Shaping a minibinder against the thioesterase YigI

The binder covers a mostly helical surface of YigI, a medium/long-chain acyl-CoA thioesterase from Gammaproteobacteria. Nonpolar side chains share this surface with polar and charged ones.

Target sequence: MTDQHTTTISDEEKARILQDRLKTAFNVVPFNNTIGLTITDITADTVTAQFAMQPQLIGNVFRQVLHGGVIATALDTVGGAIGMVGVYSALKGTPKEQKTARLNRFATIDMRIDYLKAGRGELFTATASLLRVGKQICVTRMELHNEKQELIAAGTATYMY

Starting minibinder, 65 residues in three helices: HYTPKEIAMSVKSQFLMINGGEDDEDSKESEKLVDQMAEAIKNGDDKKFEKVNKKAQKFLKKLAQ

Predicted starting complex, target first:
């Protein structure tokens, strides 16, 4: 079939395709697979990821709690994912070459994390939401909870684009 | 030492992050290159893998301009 005019994809369908592709993109990052971190859901407003406790994730062997770097990785991953969703939306209507170039510049420039509770638990859930998309930056809010819904850490991140 | 699988996963991630919102010729080429890397790994064809990886890296640079 070569009729291009009958295959128009709605804006809502394009958003869903993007969300699925970003989910795959972050889930095939080798480091995320090393720590067992998987994005389970992406919407226009939120990203959710999960990982289980494993011996290699322990940072303090006497306390048997998550390494602070693992927590930071989980928060940066969900923050980056929702940040990219927001940036794609903000760049809607931009010529493709310009859009691609700006997305290639996407990078974490700042992240602040409050480590509020010892990282104990069996299953950890990282969530992120979009706070603001500016002309060249976006800002996200992230949280990490364990399976008992205790808040382990919370933070904000700023990404450039 | 990065394994061929790790390299292919990284290439796939990069393509999807910068071009995942498109359904065009570049998106199709990106998918084809990743598929060729996966096939080379399955067949144990190290020479083909390196050739395709070279093409993938060049294409990533082109997309990033």
């Amino acid at each position: 079939m070569t009729d291009q005019h009958t295959t128009t994809i709605s804006d809502e369908e394009k958003a869903r395709i993007l969300q699925d592709r970003l989910k795959t993109a972050f889930n095939v990052v080798p480091f995320n697979n090393t720590i067992g971190l998987t994005i389970t859901d992406i919407t226009a407003d939120t990203v959710t990821a999960q990982f289980a406790m494993q011996p290699q994730l322990i940072g303090n062997v006497f306390r048997q709690v998550l390494h602070g770097g693992v927590i930071a990785t989980a928060l940066d991953t969900v923050g980056g994912a929702i940040g990219m969703v927001g940036v794609y939306s903000a760049l809607k209507g931009t010529p493709k070459e310009q859009k691609t170039a700006r997305l290639n510049r996407f990078a974490t420039i700042d992240m602040r994390i409050d480590y509020l509770k010892a990282g104990r638990g069996e299953l950890f859930t990282a969530t992120a939401s979009l706070l603001r998309v500016g002309k060249q930056i976006c800002v996200t809010r992230m949280e990490l909870h364990n399976e008992k819904q205790e808040l382990i850490a919370a933070g904000t991140a700023t990404y450039m684009y | 030492h990065y394994t061929p699988k790790e390299i292919a996963m990284s290439v796939k991630s990069q393509f999807l992050m910068i071009n995942g919102g498109e359904d065009d010729e570049d998106s199709k080429e990106s998918e084809k290159l990743v598929d060729q890397m996966a096939e080379a790994i399955k067949n144990g064809d190290d020479k083909k893998f390196e050739k395709v990886n070279k093409k993938a890296q060049k294409f990533l640079k082109k997309l990033a301009q």

Nothing here is measured experimentally: structures and binding effects alike are computational predictions. Each design is made from the best one so far, called the parent, and edits always refer to binder residues.

Problem: M17, in binder helix 1, rests against target A25, F26 and M84, while loop residue D23 has no steady partner. Is M17I/D23V predicted to give the target a stronger partner than the starting design?

Solution: No, a much weaker one is predicted, with no reliable placement on the target. Branched isoleucine may fit this setting less well than flexible methionine, but neither edit is isolated.

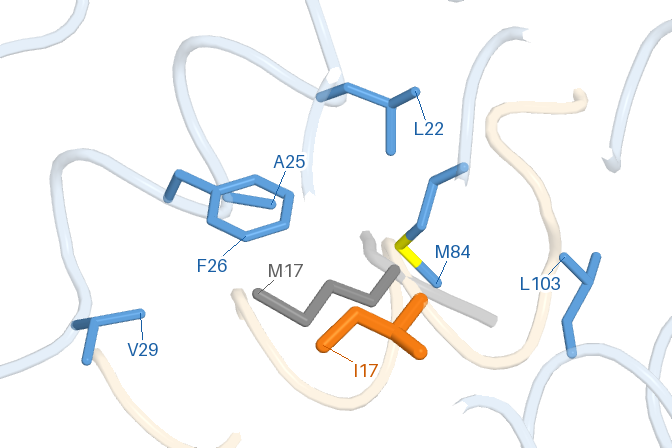
M17I overlaid near target A25, F26 and M84, with the old side chain gray, the new one orange and target residues blue. Here and below, any dashes link polar atoms that lie close in one sampled model; only those that persist from model to model count as bonds in the text.

Problem: Binder M9, in helix 1, lies against target V28, and S27, in helix 2, grazes target R21. Is modelled binding enhanced by M9Y/S27D?

Solution: No, predicted binding is greatly diminished, and the binder's position becomes uncertain. A rigid tyrosine ring may be awkward beside the target's valine.

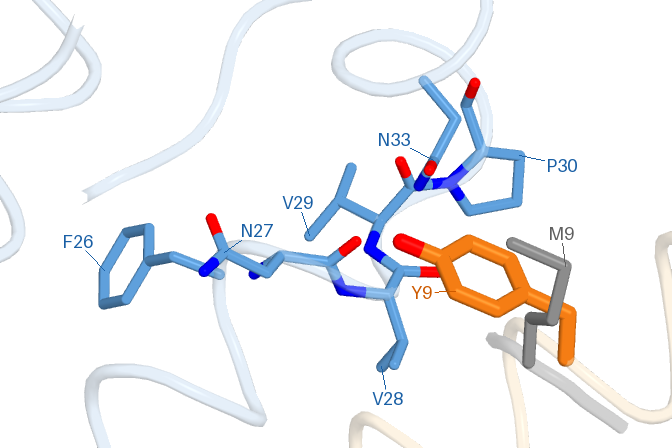
M9Y overlaid near target V28, P30 and N33.

Problem: Binder K12, in helix 1, leans on target V28, and A64, in helix 3, meets target N104. Would K12A/A64V be expected to raise or lower binding?

Solution: Lower it sharply, the prediction says, with no dependable bound structure. Alanine lacks the long hydrocarbon stem that lysine offers the target, though the bulkier valine could also matter.

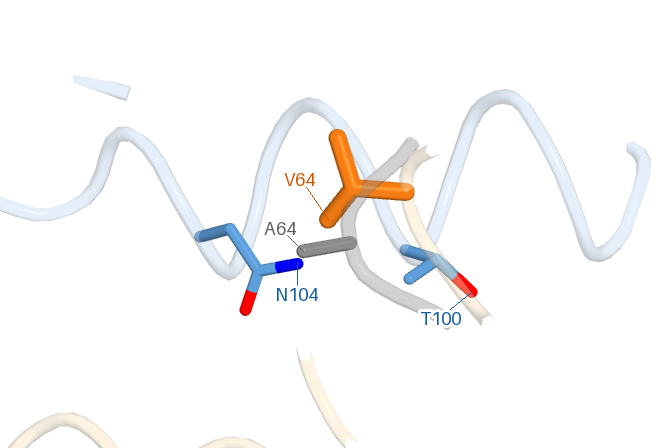
A64V with target T100 and N104.

Problem: Binder S13, in helix 1, touches target A25 and hydrogen-bonds to its backbone, while A64 meets target N104. Is S13N/A64H expected to make a stronger partner than the parent?

Solution: No, a far weaker one in the prediction, which leaves the complex unresolved. Asparagine may be too long to reproduce serine's hydrogen bond, and histidine's share is unknown.

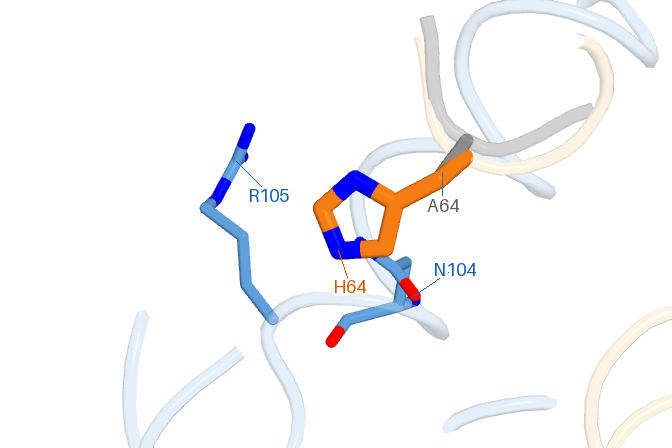
A64H overlaid near target N104 and R105.

Problem: Binder M17 sits against target A25, F26 and M84, and L63, in helix 3, brushes target T100 and A101. Does M17W/L63F enhance predicted binding?

Solution: No, computed binding is greatly diminished, and no clear arrangement emerges. Both edits add aromatic bulk, and tryptophan in particular may overfill methionine's space.

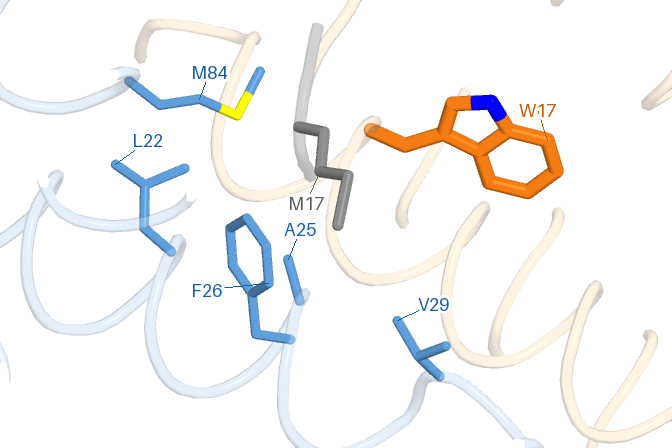
M17W overlaid near target A25, F26 and M84.

Problem: Binder D23 has no lasting target contact, and A64 touches target N104. Relative to the parent, would D23V/A64K be expected to raise or lower binding?

Solution: Raise it greatly, by prediction, and this design becomes the parent. V23 reaches target I9, and K64 keeps the contact with target N104. Binder E22 gains a salt bridge to target K14 and a hydrogen bond to target Y88. Meanwhile, binder M17 and G20 lose their backbone hydrogen bonds to Y88, and binder I18 leaves target L103.

A nonpolar contact may help reseat the loop. Yet D23V also appears in M17I/D23V, so its effect may depend on its companion, and neither edit earns the credit alone.

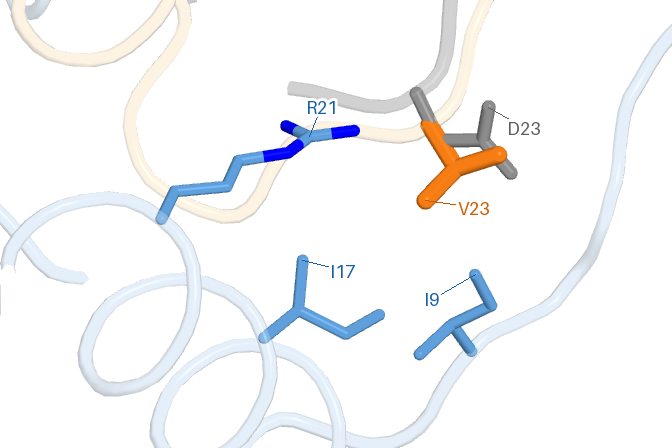
D23V with target I9, I17 and R21.

Problem: Binder M17 still contacts target A25, F26 and M84, and its helix neighbor I18 rests on target T100. Is M17I/I18L expected to give the target a stronger partner?

Solution: Yes, a stronger one is predicted, and both edits join D23V/A64K in the parent. Binder I17 keeps target A25 and M84 but gives up F26, while binder L18 touches target T100 and N104. Leucine's different branching may improve the fit. M17I, part of an earlier loss, is evidently acceptable in this company.

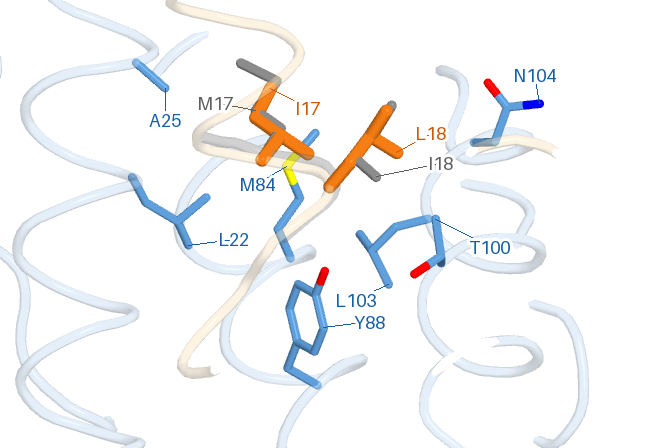
M17I/I18L with target A25, M84, T100 and N104.

Problem: Binder N19, ending helix 1, skims target R21. Loop residue E22 forms salt bridges with target K14 and K99, touches K96 and makes a backbone hydrogen bond to R21. Is predicted binding enhanced by N19Y/E22W?

Solution: No, modelled binding is severely diminished, without a trustworthy placement. Removing a negative charge from among the target's lysines is a plausible cause.

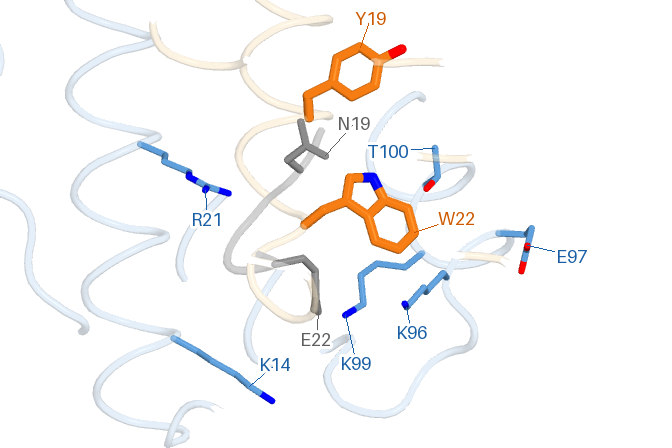
N19Y/E22W with target K14, R21, K96 and K99.

Problem: Binder L16, in helix 1, lies across target R21, T24 and A25, and loop residue G21 lightly meets target K14, I17, L18 and R21. Is L16N/G21P predicted to raise or lower binding?

Solution: It is expected to lower it steeply, and the bound geometry is uncertain. Polar asparagine may be a poor substitute for leucine's nonpolar surface, though this pair cannot separate that from proline's effect.

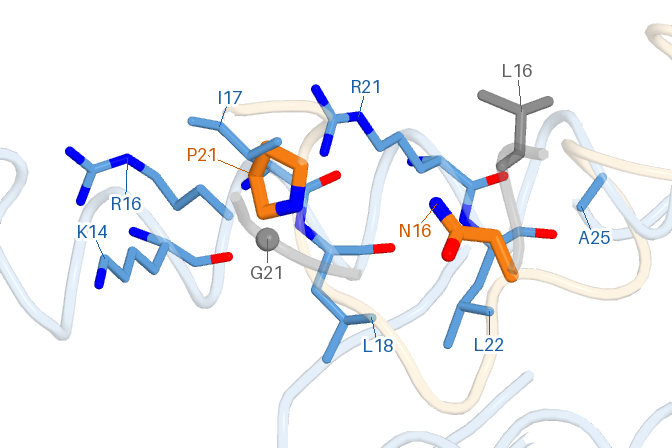
L16N/G21P overlaid near target K14, L18, R21 and A25.

Problem: Binder M9 now contacts target V28 and P30, and D26, in helix 2, forms a salt bridge with target K96. Is M9S/D26A predicted to make a stronger partner?

Solution: No, a much weaker one is expected, with no settled position. Both side chains shrink, probably sacrificing a nonpolar contact and a charge pair together.

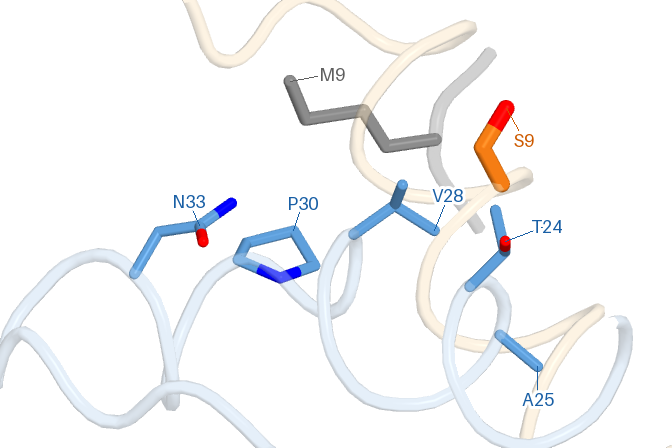
M9S overlaid near target V28 and P30.

Problem: Binder E6, in helix 1, just reaches target P30, while D26 pairs with target K96. Does E6L/D26V enhance computed binding?

Solution: No, predicted binding is greatly diminished, and new contacts cannot be assigned. Another loss involving D26 suggests that its charge matters, although it never changes alone.

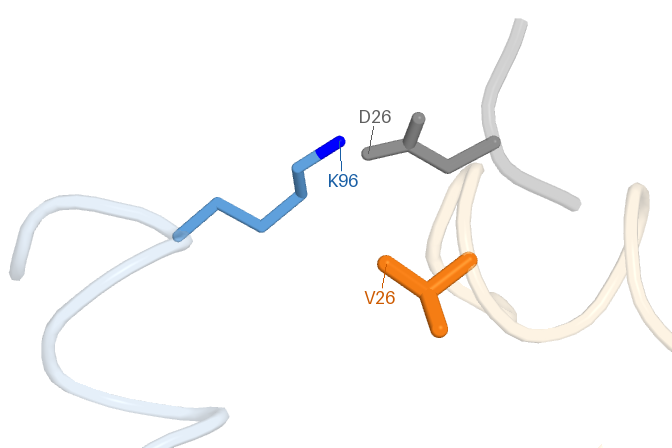
D26V overlaid near target K96.

Problem: Binder M9 covers target V28 and P30, and G21 grazes target K14, I17, L18 and R21. Would M9L/G21P be expected to raise or lower binding?

Solution: Neither; predicted binding is about the same, so the parent stays. L9 keeps only target V28, while P21 settles against target K14, L18 and Y88. A loss and a gain may cancel. Proline's acceptability here also points to L16N as the likelier problem in L16N/G21P.

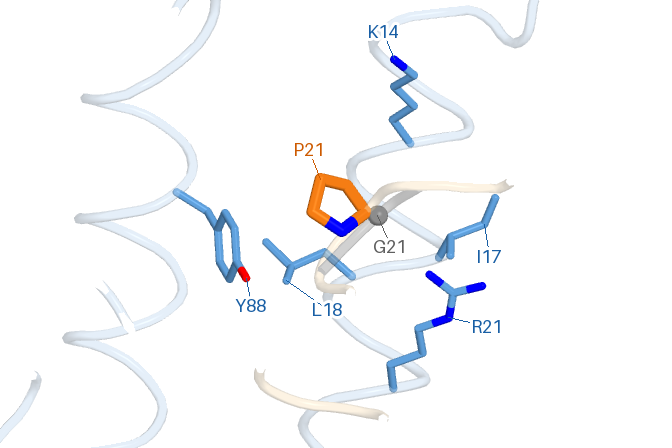
G21P with target K14, L18 and Y88.

Problem: In this parent, binder V23 only brushes target I17 and R21, and E31, in helix 2, has slight contact with R21. Is V23A/E31R expected to give the target a stronger partner?

Solution: No, a far weaker one is computed, with no convincing placement. Such light contacts hardly explain the drop, although the new arginine might repel target R21.

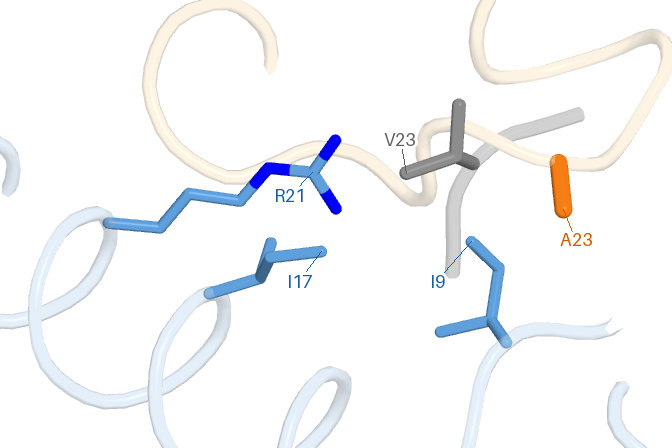
V23A overlaid near target I9, I17 and R21.

Problem: Binder E22 bridges target K14 and K99, and E31 sits at the edge of target R21. Is modelled binding enhanced by E22D/E31Q?

Solution: No, it is predicted to be greatly diminished, and the complex is poorly defined. Aspartate keeps the charge but may be too short to reach both lysines. Neutralizing E31 could contribute too.

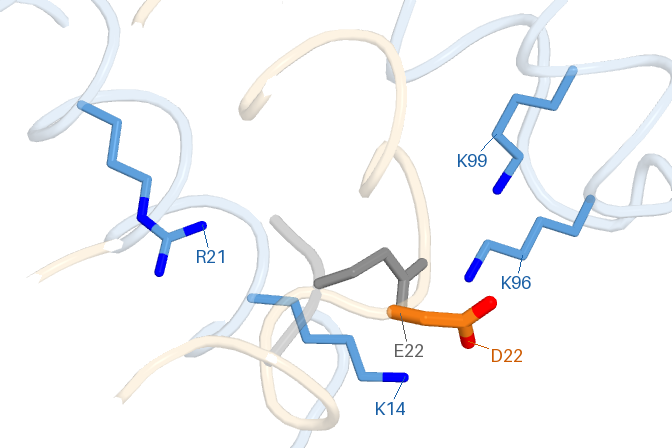
E22D with target K14, R21, K96 and K99.

Problem: Binder I17 fits against target A25 and M84, and G21 skims several target residues, including L18. Would I17W/G21E be expected to raise or lower binding?

Solution: Lower it substantially in the prediction, which offers no credible bound structure. Tryptophan at binder position 17 again accompanies a loss, suggesting limited room, though glutamate may also disturb the loop.

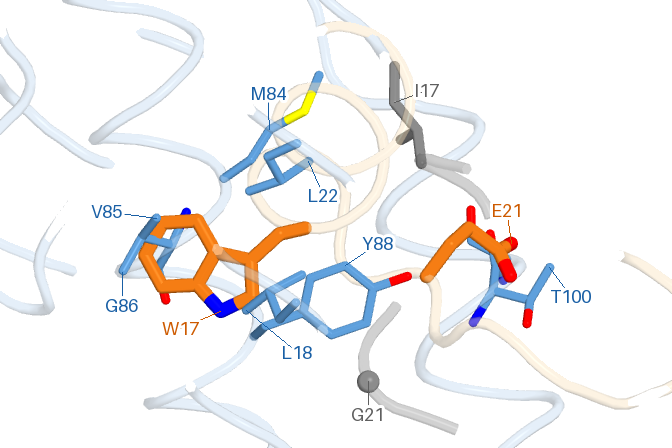
I17W/G21E overlaid near target L18, L22, M84 and Y88.

Problem: Binder E6 grazes target P30, and the backbone of loop residue G20 hydrogen-bonds to target R21. Is E6D/G20S expected to make a stronger partner?

Solution: No, a roughly equivalent one is predicted, and the parent stays. D6 still grazes target P30, while S20 keeps the hydrogen bond and adds contact with target Y88. These modest edits seem to preserve the existing fit.

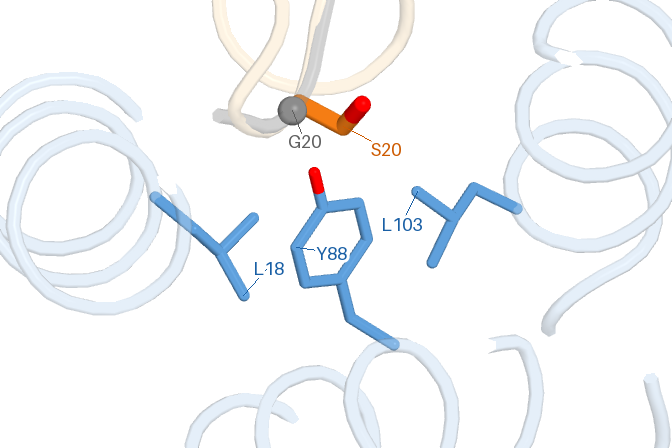
G20S with target L18, Y88 and L103.

Problem: Binder G21 lightly touches target K14, I17, L18 and R21, while K32, in helix 2, has no steady partner. Does G21A/K32R enhance computed binding?

Solution: No, predicted binding is greatly diminished. The binder shifts, A21 makes a backbone hydrogen bond to target Y88, and R32 finds no lasting contact. These contacts do not explain the loss, especially since proline is tolerated at binder position 21.

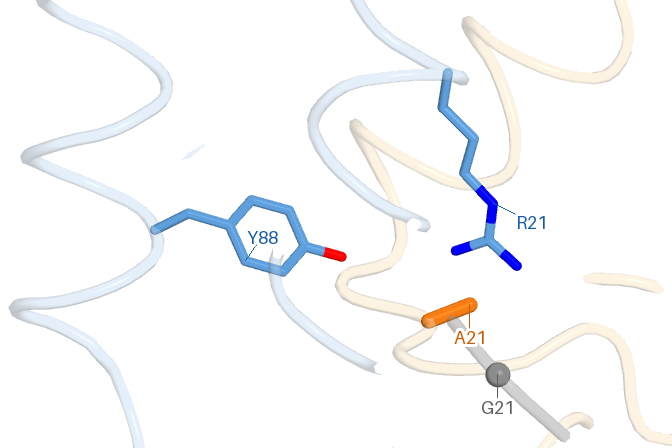
G21A with target R21 and Y88, the old binder overlaid on the new pose.

The best design overall carries M17I/I18L/D23V/A64K. It is predicted to bind far better than the start, and its interface is modelled with confidence.

Its sequence: HYTPKEIAMSVKSQFLILNGGEVDEDSKESEKLVDQMAEAIKNGDDKKFEKVNKKAQKFLKKLKQ

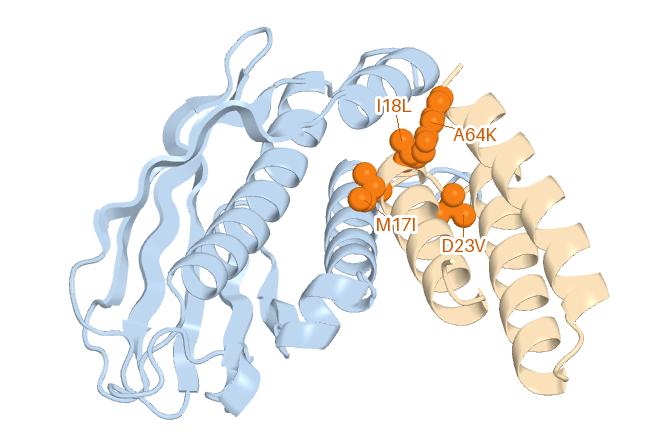
The whole final complex, with the target pale blue, the binder pale orange and the side chains of M17I/I18L/D23V/A64K as orange spheres.

What does YigI want from a binder? Along helix 1, the predictions favor medium-sized nonpolar side chains: methionine or leucine at 9 against target V28, leucine at 16 across target R21, T24 and A25, and isoleucine at 17 together with leucine at 18, reaching target A25, M84, T100 and N104. A small serine at 13 supplies a hydrogen bond to the target backbone.

In the loop and early helix 2, they favor acidic side chains, with binder E22 reaching target K14 and K99, and binder D24 and D26 pairing with target K96. The backbone at binder positions 20 and 22 holds target R21. Valine at 23 and lysine at 64 are favored as a pair.

The predictions argue against aromatic bulk at binder positions 9 and 17, small polar replacements at 9 and 16, a shorter acid at 22, and loss of charge at 22 or 26. Because every design changes two residues, each of these preferences remains an inference.